Mutating a minibinder against a Marinobacter STAS domain-containing protein

The starting design was a 63-residue helical minibinder that lay with its first and third helices against a mostly helical face of a STAS domain-containing protein from Marinobacter. All structures here were computed, and every change in binding is a prediction model's judgment of the interface, not a measurement.

Target sequence: MTDRAAPSISQQGGGTLAVSGYVTADNVVGLRNQGEQRLGAINSAHGEVEINLTGVENAHSILLSLLLCWQRAAIARHQTLIYSGISERLLSLSTLSGLNQHLPGFDRAPAVRTDALPDVPSEQRVQEH

Starting binder sequence: SAFERFIQEFLQGGGSASSKAEIEAMLALFRRALEEGKGLSEEQAEVLRNLIALFEAELKEAQ

Backbone model:
Amino acid sequence: MTDRAAPSISQQGGGTLAVSGYVTADNVVGLRNQGEQRLGAINSAHGEVEINLTGVENAHSILLSLLLCWQRAAIARHQTLIYSGISERLLSLSTLSGLNQHLPGFDRAPAVRTDALPDVPSEQRVQEH
Amino acid sequence: SAFERFIQEFLQGGGSASSKAEIEAMLALFRRALEEGKGLSEEQAEVLRNLIALFEAELKEAQ
């Protein structure tokens, strides 16, 4: 008996899906398959899909792997997917692996370290190797 | 980096196919990334291992 909510992905209306629950290695395959089914059922005339993660109860690298699978499925279906409701811990995990650049919506989470790039041309050279 | 190239290849690899051959090709890709990505961070390696586990589970169900 688990005392955590089983994970699921449900349609919230229009092109918005919501994920809830505690994601583990034991339940992630079923959740992946559910999300792929939901993506396939969305009318592609909108072209945009949002997957809201606010209801996810944990932050774990397996969730990042799951989100990559759903992004891959959306790309193959020519859907424009965006993730939302991203926890601070999940964002941190994505940044450490560099996946924030590949998971849409992760680059708009609270970014406190936008090193200000100068408006100078990129002719700044690193002269040392 | 090798990790970033792997992720781009994975995302562009046609994500709807579930044939045994395609799953095995993805597994080979993931395992190669782990073997060749000796400079992978712990987080990157764990992402790849989780992808392997996901696709191995799918392969067993396809049999």
């Amino acid at each position: 008996m688990t005392d955590r909510a089983a994970p699921s992905i449900s349609q919230q209306g229009g092109g918005t899906l919501a994920v809830s629950g505690y994601v583990t290695a034991d339940n992630v395959v079923g959740l992946r398959n559910q999300g792929e089914q939901r993506l396939g059922a969305i009318n592609s005339a909108h072209g945009e899909v949002e997957i809201n993660l606010t209801g996810v109860e944990n932050a774990h690298s397996i969730l990042l792997s799951l989100l990559l699978c759903w992004q891959r499925a959306a790309i193959a279906r020519h859907q424009t997917l965006i993730y939302s409701g991203i926890s601070e811990r999940l964002l941190s995990l994505s940044t450490l692996s560099g996946l924030n650049q590949h998971l849409p919506g992760f680059d708009r989470a609270p970014a406190v370290r936008t090193d200000a790039l100068p408006d100078v041309p990129s002719e700044q050279r690193v002269q040392e190797h | 980096s090798a990790f970033e190239r792997f992720i781009q290849e994975f995302l562009q690899g046609g994500g709807s196919a579930s044939s045994k051959a395609e799953i095995e090709a993805m597994l080979a890709l993931f395992r190669r990334a782990l073997e060749e990505g000796k400079g992978l961070s712990e987080e990157q390696a764990e992402v790849l291992r989780n992808l392997i586990a996901l696709f191995e589970a799918e392969l067993k169900e396809a049999q």

On the binder's first helix, Phe3, Ile7, Phe10 and Leu11 covered a patch formed by the target's Leu68, Cys69, Gln71, Arg72, Leu99 and His102. The third helix ran from Glu43, beside the target's Leu96 and Ser97, past its Ser61, Ile62 and Ser65, to Leu54 on its Val28 and Val29. Just beyond, binder Glu58 formed a salt bridge with target Arg32. Each round mutated the parent, meaning the best design so far.

In round 1, following Ile7 to Ser, Gly13 to Met, Gly14 to Tyr and Ala57 to Leu, predicted binding was reduced. Ile7 had rested on the target's Leu68, Leu99 and His102, whereas the small, polar serine kept only the histidine. Met13 added a backbone hydrogen bond to target Arg72, Tyr14 hardly reached the target, and Leu57 stayed on target Val29. Uncovering the two leucines was a plausible cost, though it was not tested alone.

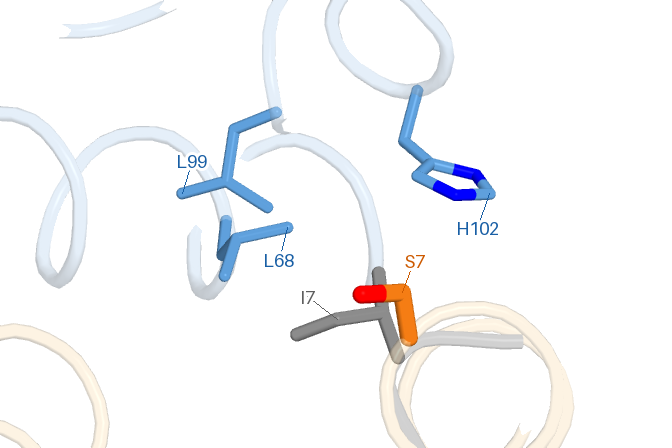
Ile7 to Ser beside target Leu68, Leu99 and His102, with the old side chain gray, the new one orange and the target's residues blue. Here and below, any dashes link polar atoms that lie close in one sampled model; the discussion ignores those that don't recur across predictions.

The round 2 variant, with Met26 to Lys, Asn50 to Ser, Leu51 to Pro and Glu61 to Arg, showed much poorer predicted binding. Ser50 preserved the hydrogen bond to target Ser61, and Arg61 only grazed the surface. Lys26, however, brought a positive charge up to target Arg72, and Pro51 put a residue that cannot donate a backbone hydrogen bond inside the third helix. Either could have hurt, and binder Gln44 and Leu54 both lost their hydrogen bonds to the target.

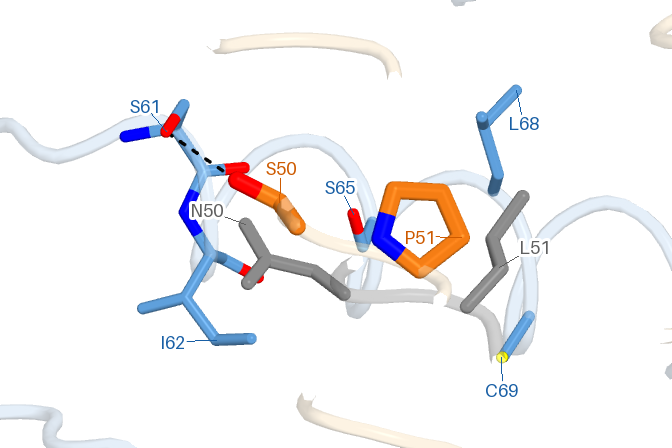
Asn50 to Ser and Leu51 to Pro, with target Ser61, Ile62, Ser65, Leu68 and Cys69.

With Ser16 to Ile, Glu46 to Leu and Leu54 to Phe in round 3, the binder was predicted to hold the target about as tightly as the parent did. Ile16 reached target Arg77 from a loop, and Leu46 touched target Ser61 without the former hydrogen bond. Phe54 picked up the target's Ile62 and Cys69 but gave up its Val29 and the bond to Arg32. Gains and losses may have cancelled, and the parent was retained.

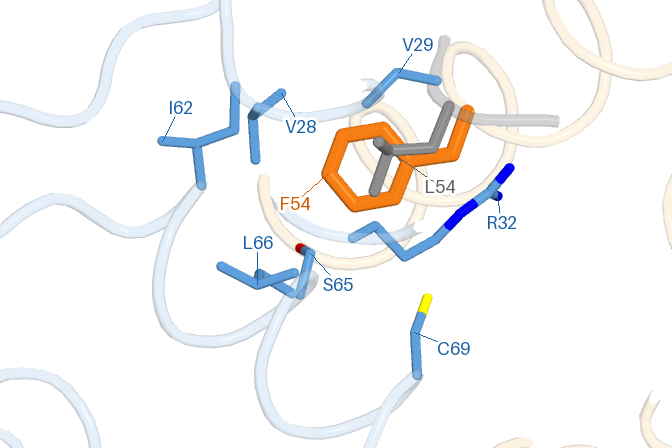
Leu54 to Phe among target Val28, Val29, Arg32, Ile62, Ser65 and Cys69.

Gly39 to Asp, in round 4, probably made no difference to binding, according to the model. Neither residue made a lasting contact with the target from this loop position, and the mutation was dropped.

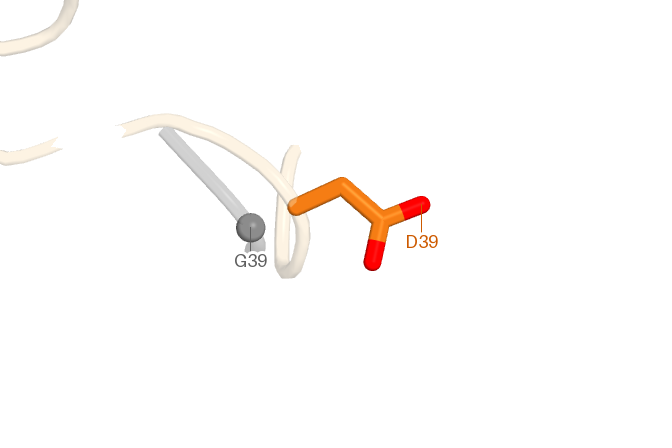
Gly39 to Asp, with no target residue near enough to be drawn.

In round 5, following Glu58 to Arg, predicted binding was enhanced. The glutamate near the end of the third helix had paired with target Arg32. The arginine lay against that same residue, despite their like charges, and formed a salt bridge with target Glu36 instead, while binder Glu61 gained a hydrogen bond to target Asn33. Arginines can stack when a nearby carboxylate offsets their charge, which may explain why this reversal worked. The variant became the parent.

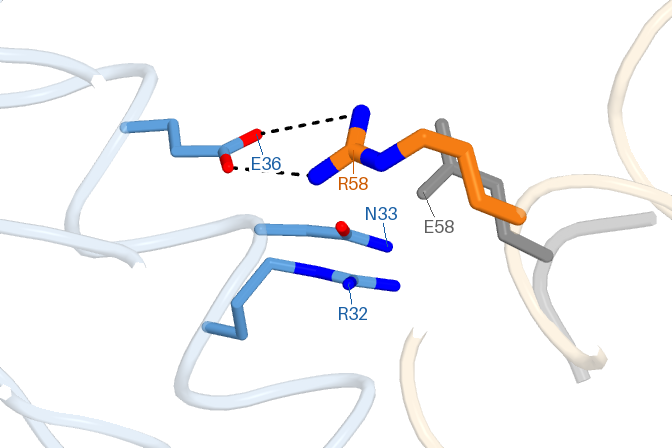
Glu58 to Arg beside target Arg32, Asn33 and Glu36.

The round 6 variant, with Gly13 to Ser, Glu22 to Ser, Asn50 to Phe and Phe55 to Glu, showed better predicted binding. Target Arg72 gained a hydrogen bond from Ser13 and a salt bridge from Glu55, where a phenylalanine had merely leaned on it. Phe50 traded the hydrogen bond to target Ser61 for packing across His60, Ser61 and Ile62, and Ser22 stayed clear of the interface. Binder Val47 and Leu51 also reached the target's Leu64 and Leu68, respectively. Giving Arg72 polar partners was a likely benefit, but no mutation could be credited alone. All four were carried forward.

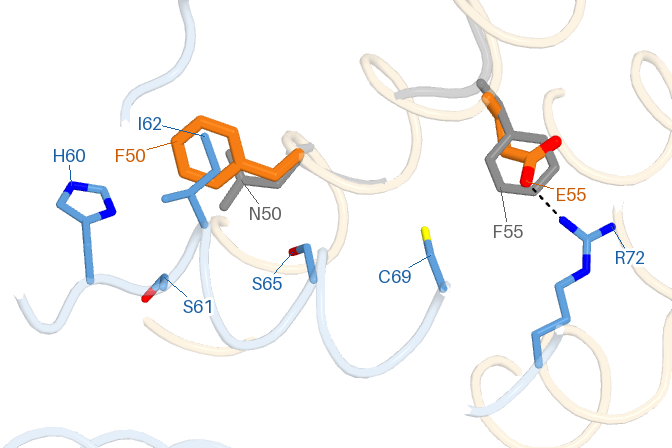
Asn50 to Phe and Phe55 to Glu, with target His60, Ser61, Ile62 and Arg72.

With Leu11 to Ala, Gln44 to Arg and Phe50 to Ile in round 7, the binder was predicted to hold the target more loosely. Alanine was too short to keep Leu11's packing on the target's Leu68, Gln71 and Arg72. Ile50 left target His60 and Ser61 for Ile62 and Ser65, while Arg44 kept the bond to the backbone of target Ser97. Binder Val47 and Leu51 also lost their newly acquired leucine contacts, suggesting thinner hydrophobic packing under both helices.

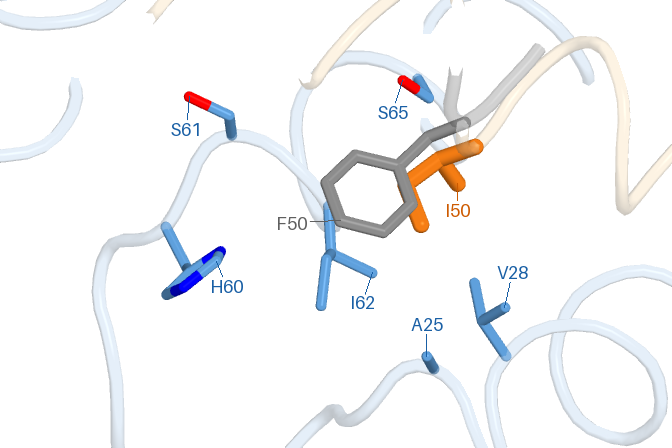
Phe50 to Ile near target His60, Ser61, Ile62 and Ser65.

Round 8's Val47 to Leu, Phe50 to Met, Glu55 to Ala and Arg58 to Asn probably impaired binding severely, in the model's estimate. The salt bridges to the target's Arg72 and Glu36 both disappeared, with Asn58 offering only a hydrogen bond to its Arg32. Met50 no longer reached target His60. Leu47 actually touched more of the target than valine had, so the missing charge pairs seemed the likelier cause.

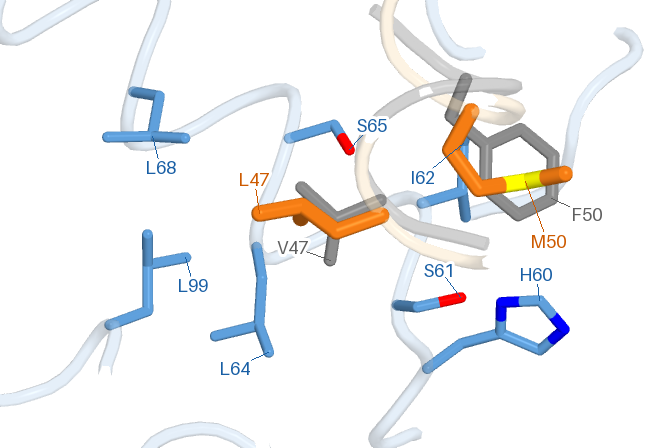
Val47 to Leu and Phe50 to Met, with target His60, Ile62, Leu64, Leu68 and Leu99.

In round 9, following Ala53 to Phe, predicted binding was essentially unaltered. The alanine on the third helix had made no steady contact, and the ring settled on the target's Ala25, Val28 and Val29. The contacts did not explain why this extra hydrophobic packing brought no gain, and the parent stood.

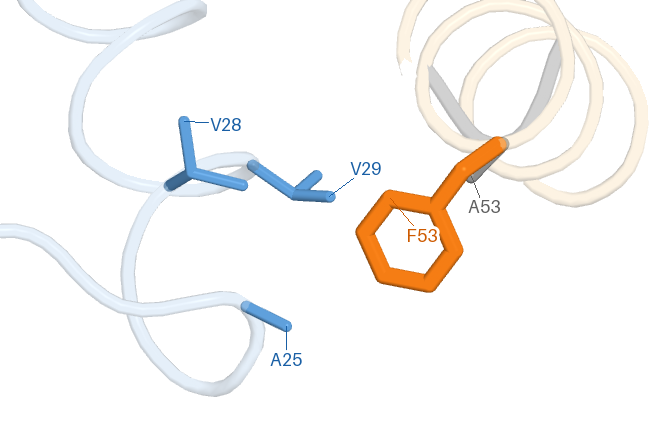
Ala53 to Phe against target Ala25, Val28 and Val29.

The round 10 variant, with Phe3 to Met, Glu4 to Arg, Leu11 to Val and Phe50 to Trp, showed about the same predicted binding and was not kept. Met3 only brushed target Leu99, Arg4 remained peripheral, and Val11 slipped off the target's Leu68 and Arg72 to lie on Gln71 and Ile75. Trp50 kept the phenylalanine's contacts and added target Ala25. The larger ring may have offset the first helix's losses, or those losses may have been minor.

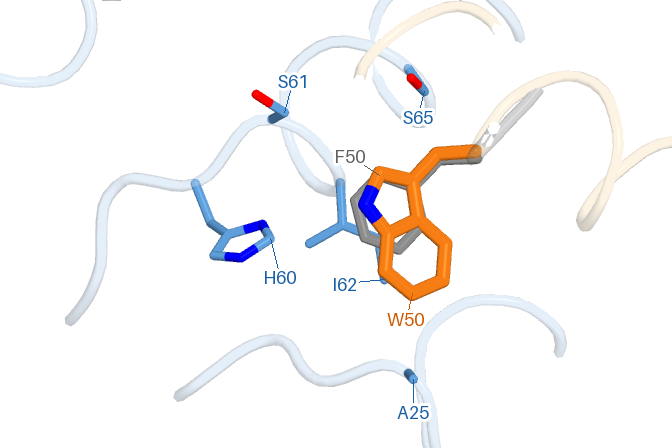
Phe50 to Trp beside target Ala25, His60, Ser61 and Ile62.

With Phe50 to Arg, Leu51 to Glu and Leu54 to Met in round 11, the binder was predicted to hold the target far more loosely, and its pose shifted. Arg50 made no stable contact, and Glu51 left target Ser65 and Leu68 to hydrogen-bond with Ser61. Leu54 had spanned the target's Val28, Val29, Arg32, Ser65 and Cys69, but Met54 ended up on His60. Two charges in the middle of a nonpolar face were probably incompatible with the original seating.

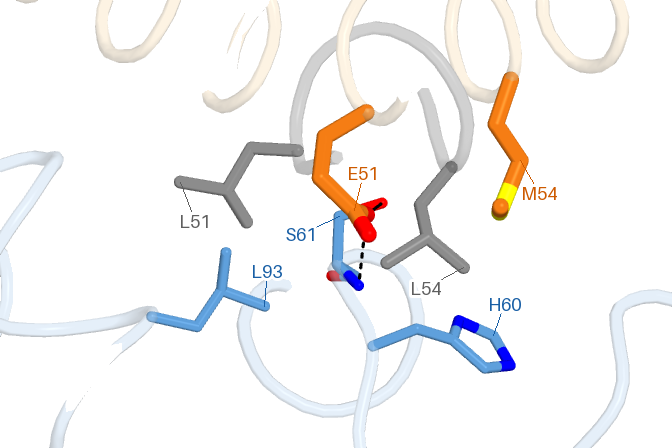
Leu54 to Met and Leu51 to Glu near target His60, Ser61 and Leu93, with the old binder laid onto the new pose.

Round 12's Glu4 to Tyr, Phe10 to Ala, Gln44 to Met and Phe50 to Pro probably impaired binding, the model indicated. Ala10 gave up the ring's packing on the target's Leu68, Cys69 and Arg72, and neighboring Ser13 lost its bond to that arginine. Met44 could not hydrogen-bond to the backbone of target Ser97, although Tyr4 took over that role. Pro50 lost target His60 and Ser61 and may have strained the helix. Tyrosine's new contacts apparently could not repay these losses.

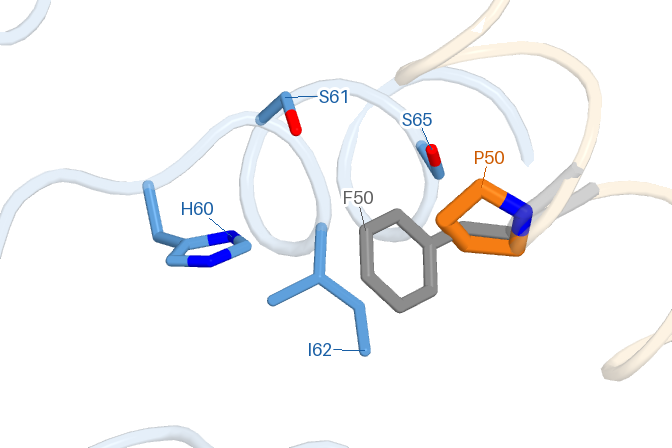
Phe50 to Pro near target His60, Ser61, Ile62 and Ser65.

In round 13, following Phe3 to Leu, Ser13 to His, Glu55 to Pro and Arg58 to Met, predicted binding was sharply reduced. Leu3 came off target Leu99, and His13 bonded to target Arg72 through its backbone. Pro55 lost the salt bridge to Arg72, while Met58 still lay on target Arg32 but had no charge to pair with Glu36. As in round 8, a large drop accompanied the removal of both bridges, here with a helical proline as a further suspect.

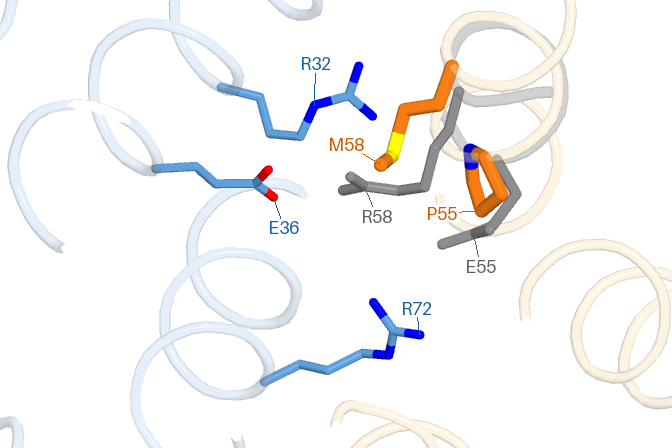
Arg58 to Met and Glu55 to Pro, with target Arg32, Glu36 and Arg72.

The round 14 variant, with Phe3 to Leu, Val47 to Arg, Phe50 to Met and Ala57 to Leu, showed poorer predicted binding and a shifted pose. Val47 had sat on the target's Leu64 and Leu99, whereas Arg47 bonded to the backbone of its Ser97. Met50 moved onto target Leu99, Leu57 took over much of the site Leu54 had occupied, and Leu3 lay on target Gly98. The third helix appeared to have slid along the target, perhaps because a long, charged side chain did not suit the valine's hydrophobic site.

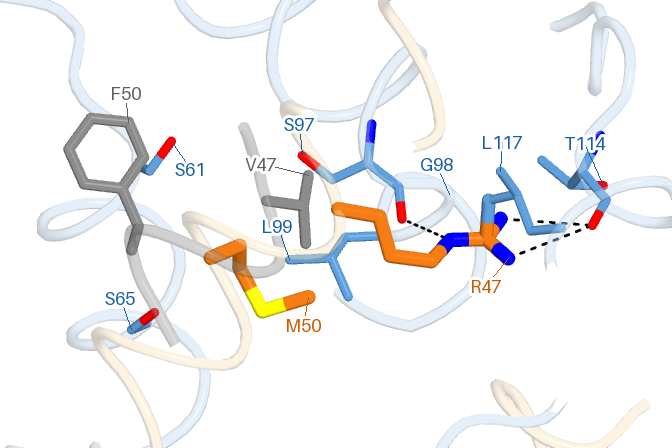
Phe50 to Met and Val47 to Arg near target Ser65, Ser97 and Leu99, with the old binder laid onto the new pose.

With Leu11 to Val, Ala57 to Leu and Glu61 to Thr in round 15, the binder was predicted to hold the target more loosely. Val11 again lost the target's Leu68 and Arg72, and Thr61 lost the hydrogen bond to its Asn33. Leu57 remained on target Val29, while binder Leu54 came off Val28. Since Val11 had been tolerated in round 10, the other two mutations may have contributed.

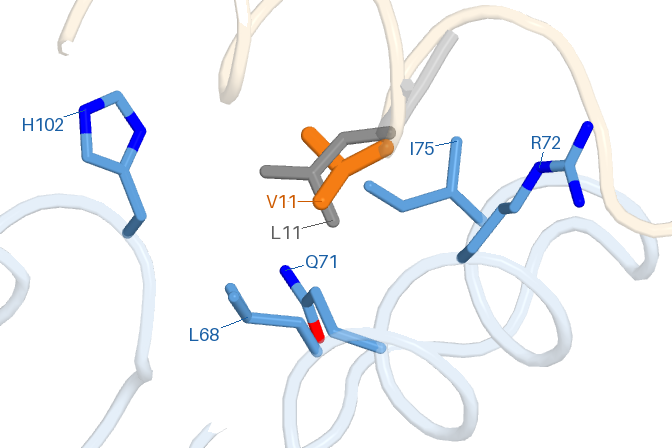
Leu11 to Val beside target Leu68, Gln71, Arg72, Ile75 and His102.

Phe50 to Tyr, in round 16, probably made no difference to binding, by the model's reckoning. The ring lay on the target's His60, Ser61 and Ile62 as before, and the added hydroxyl found no hydrogen-bonding partner on the target. Phenylalanine was retained.

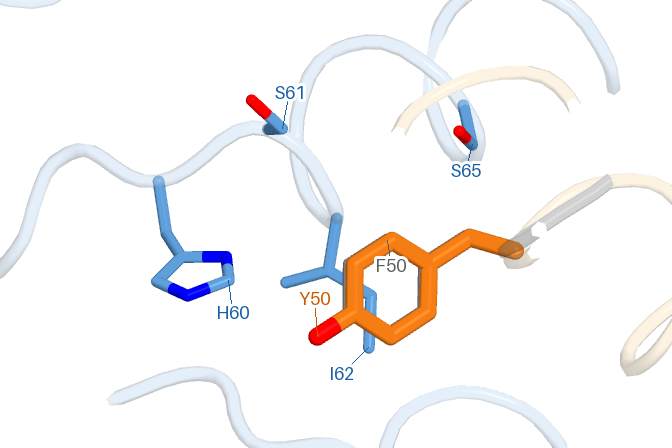
Phe50 to Tyr against target His60, Ser61 and Ile62.

In round 17, following Gly15 to Ser, Glu46 to Asp and Phe50 to Asn, predicted binding was about unaltered. Ser15 only skimmed target Ala76, and the shorter Asp46 drew back from target Ser61. Asn50 hydrogen-bonded to both the side chain and backbone of Ser61 while still touching target Ile62. Polar bonds could apparently stand in for the ring, which suggested that round 6's gain owed more to its other mutations. The parent stayed.

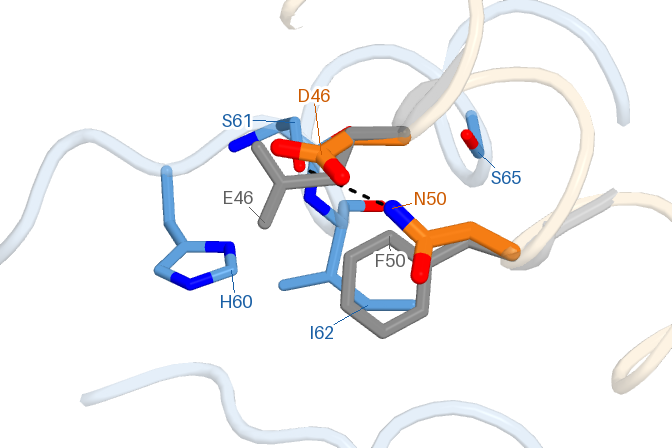
Phe50 to Asn and Glu46 to Asp, with target His60, Ser61, Ile62 and Ser65.

The round 18 variant, Gly15 to Pro, showed essentially unchanged predicted binding and was not adopted. Where glycine had hardly met the target, proline rested on its Ala76. Unlike the earlier prolines, this one sat in a loop, which probably made it easy to accommodate.

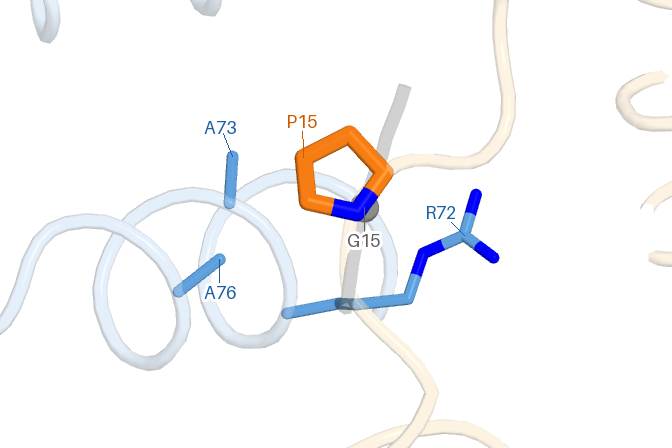
Gly15 to Pro near target Arg72, Ala73 and Ala76.

With Phe6 to Ala, Glu43 to Leu and Val47 to Ile in round 19, the binder was predicted to hold the target more tightly. Position 6 made no steady target contact either way. At the start of the third helix, Leu43 kept the glutamate's contacts with the target's Leu96 and Ser97 and added its Leu93. Ile47 kept the valine's packing on target Leu64 and Leu99 and its backbone bond to Ser65. A better match to this leucine-rich surface was the likely reason, though the mutations were not separated. All three were kept.

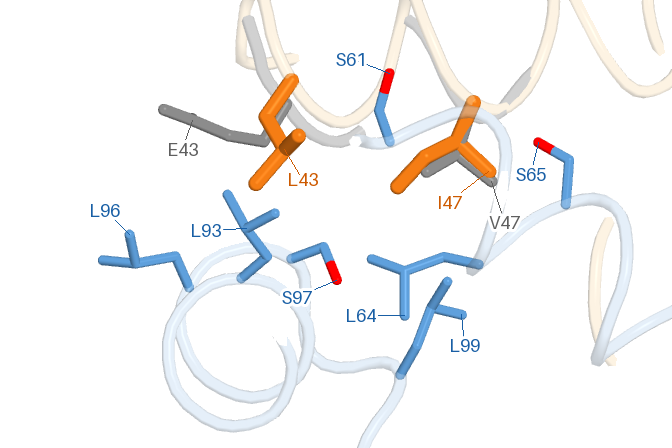
Val47 to Ile and Glu43 to Leu, with target Leu64, Ser65, Leu93, Leu96, Ser97 and Leu99.

That variant was the best overall, combining the mutations of rounds 5, 6 and 19. It was predicted to bind far better than the starting design, and its interface was modelled with confidence.

Final binder sequence: SAFERAIQEFLQSGGSASSKASIEAMLALFRRALEEGKGLSELQAEILRFLIALEEARLKEAQ

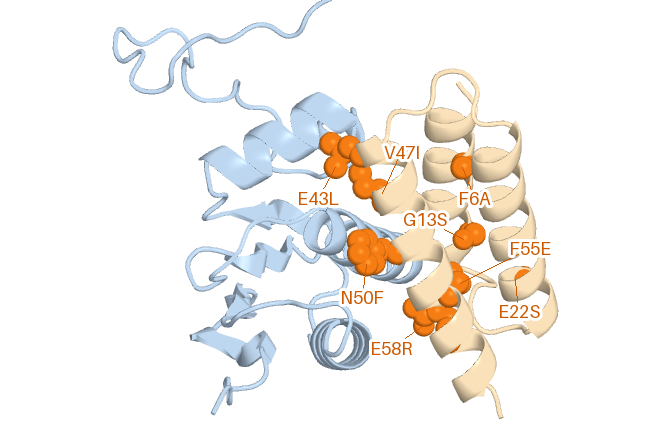
The whole final complex, with the target pale blue, the binder pale orange and the side chains that differ from the start as orange spheres.

The predictions favored a hydrophobic center with matched charges beside it. On the binder's first helix, that meant large nonpolar residues at 7, 10 and 11 over the target's Leu68 and its neighbors. On the third, it meant leucine at 43, isoleucine at 47 and leucines at 51 and 54, reaching from the target's Leu93 and Leu96 across to its Val28 and Val29. Binder position 50 accepted an aromatic ring or a hydrogen-bonding asparagine beside target Ser61. Arg58, facing target Glu36, was the only gain traced to a single mutation, while Glu55 and Ser13 at target Arg72 and Glu61 at target Asn33 completed the polar network.

The predictions went against variants that put charges at binder positions 47, 50 or 51, prolines in the third helix, or very small residues at 7, 10 or 11, and against those that removed both salt bridges or carried leucine at 57. Each of these warnings came from combined mutations. Extra packing from position 53 or from the loop after the first helix brought no predicted benefit.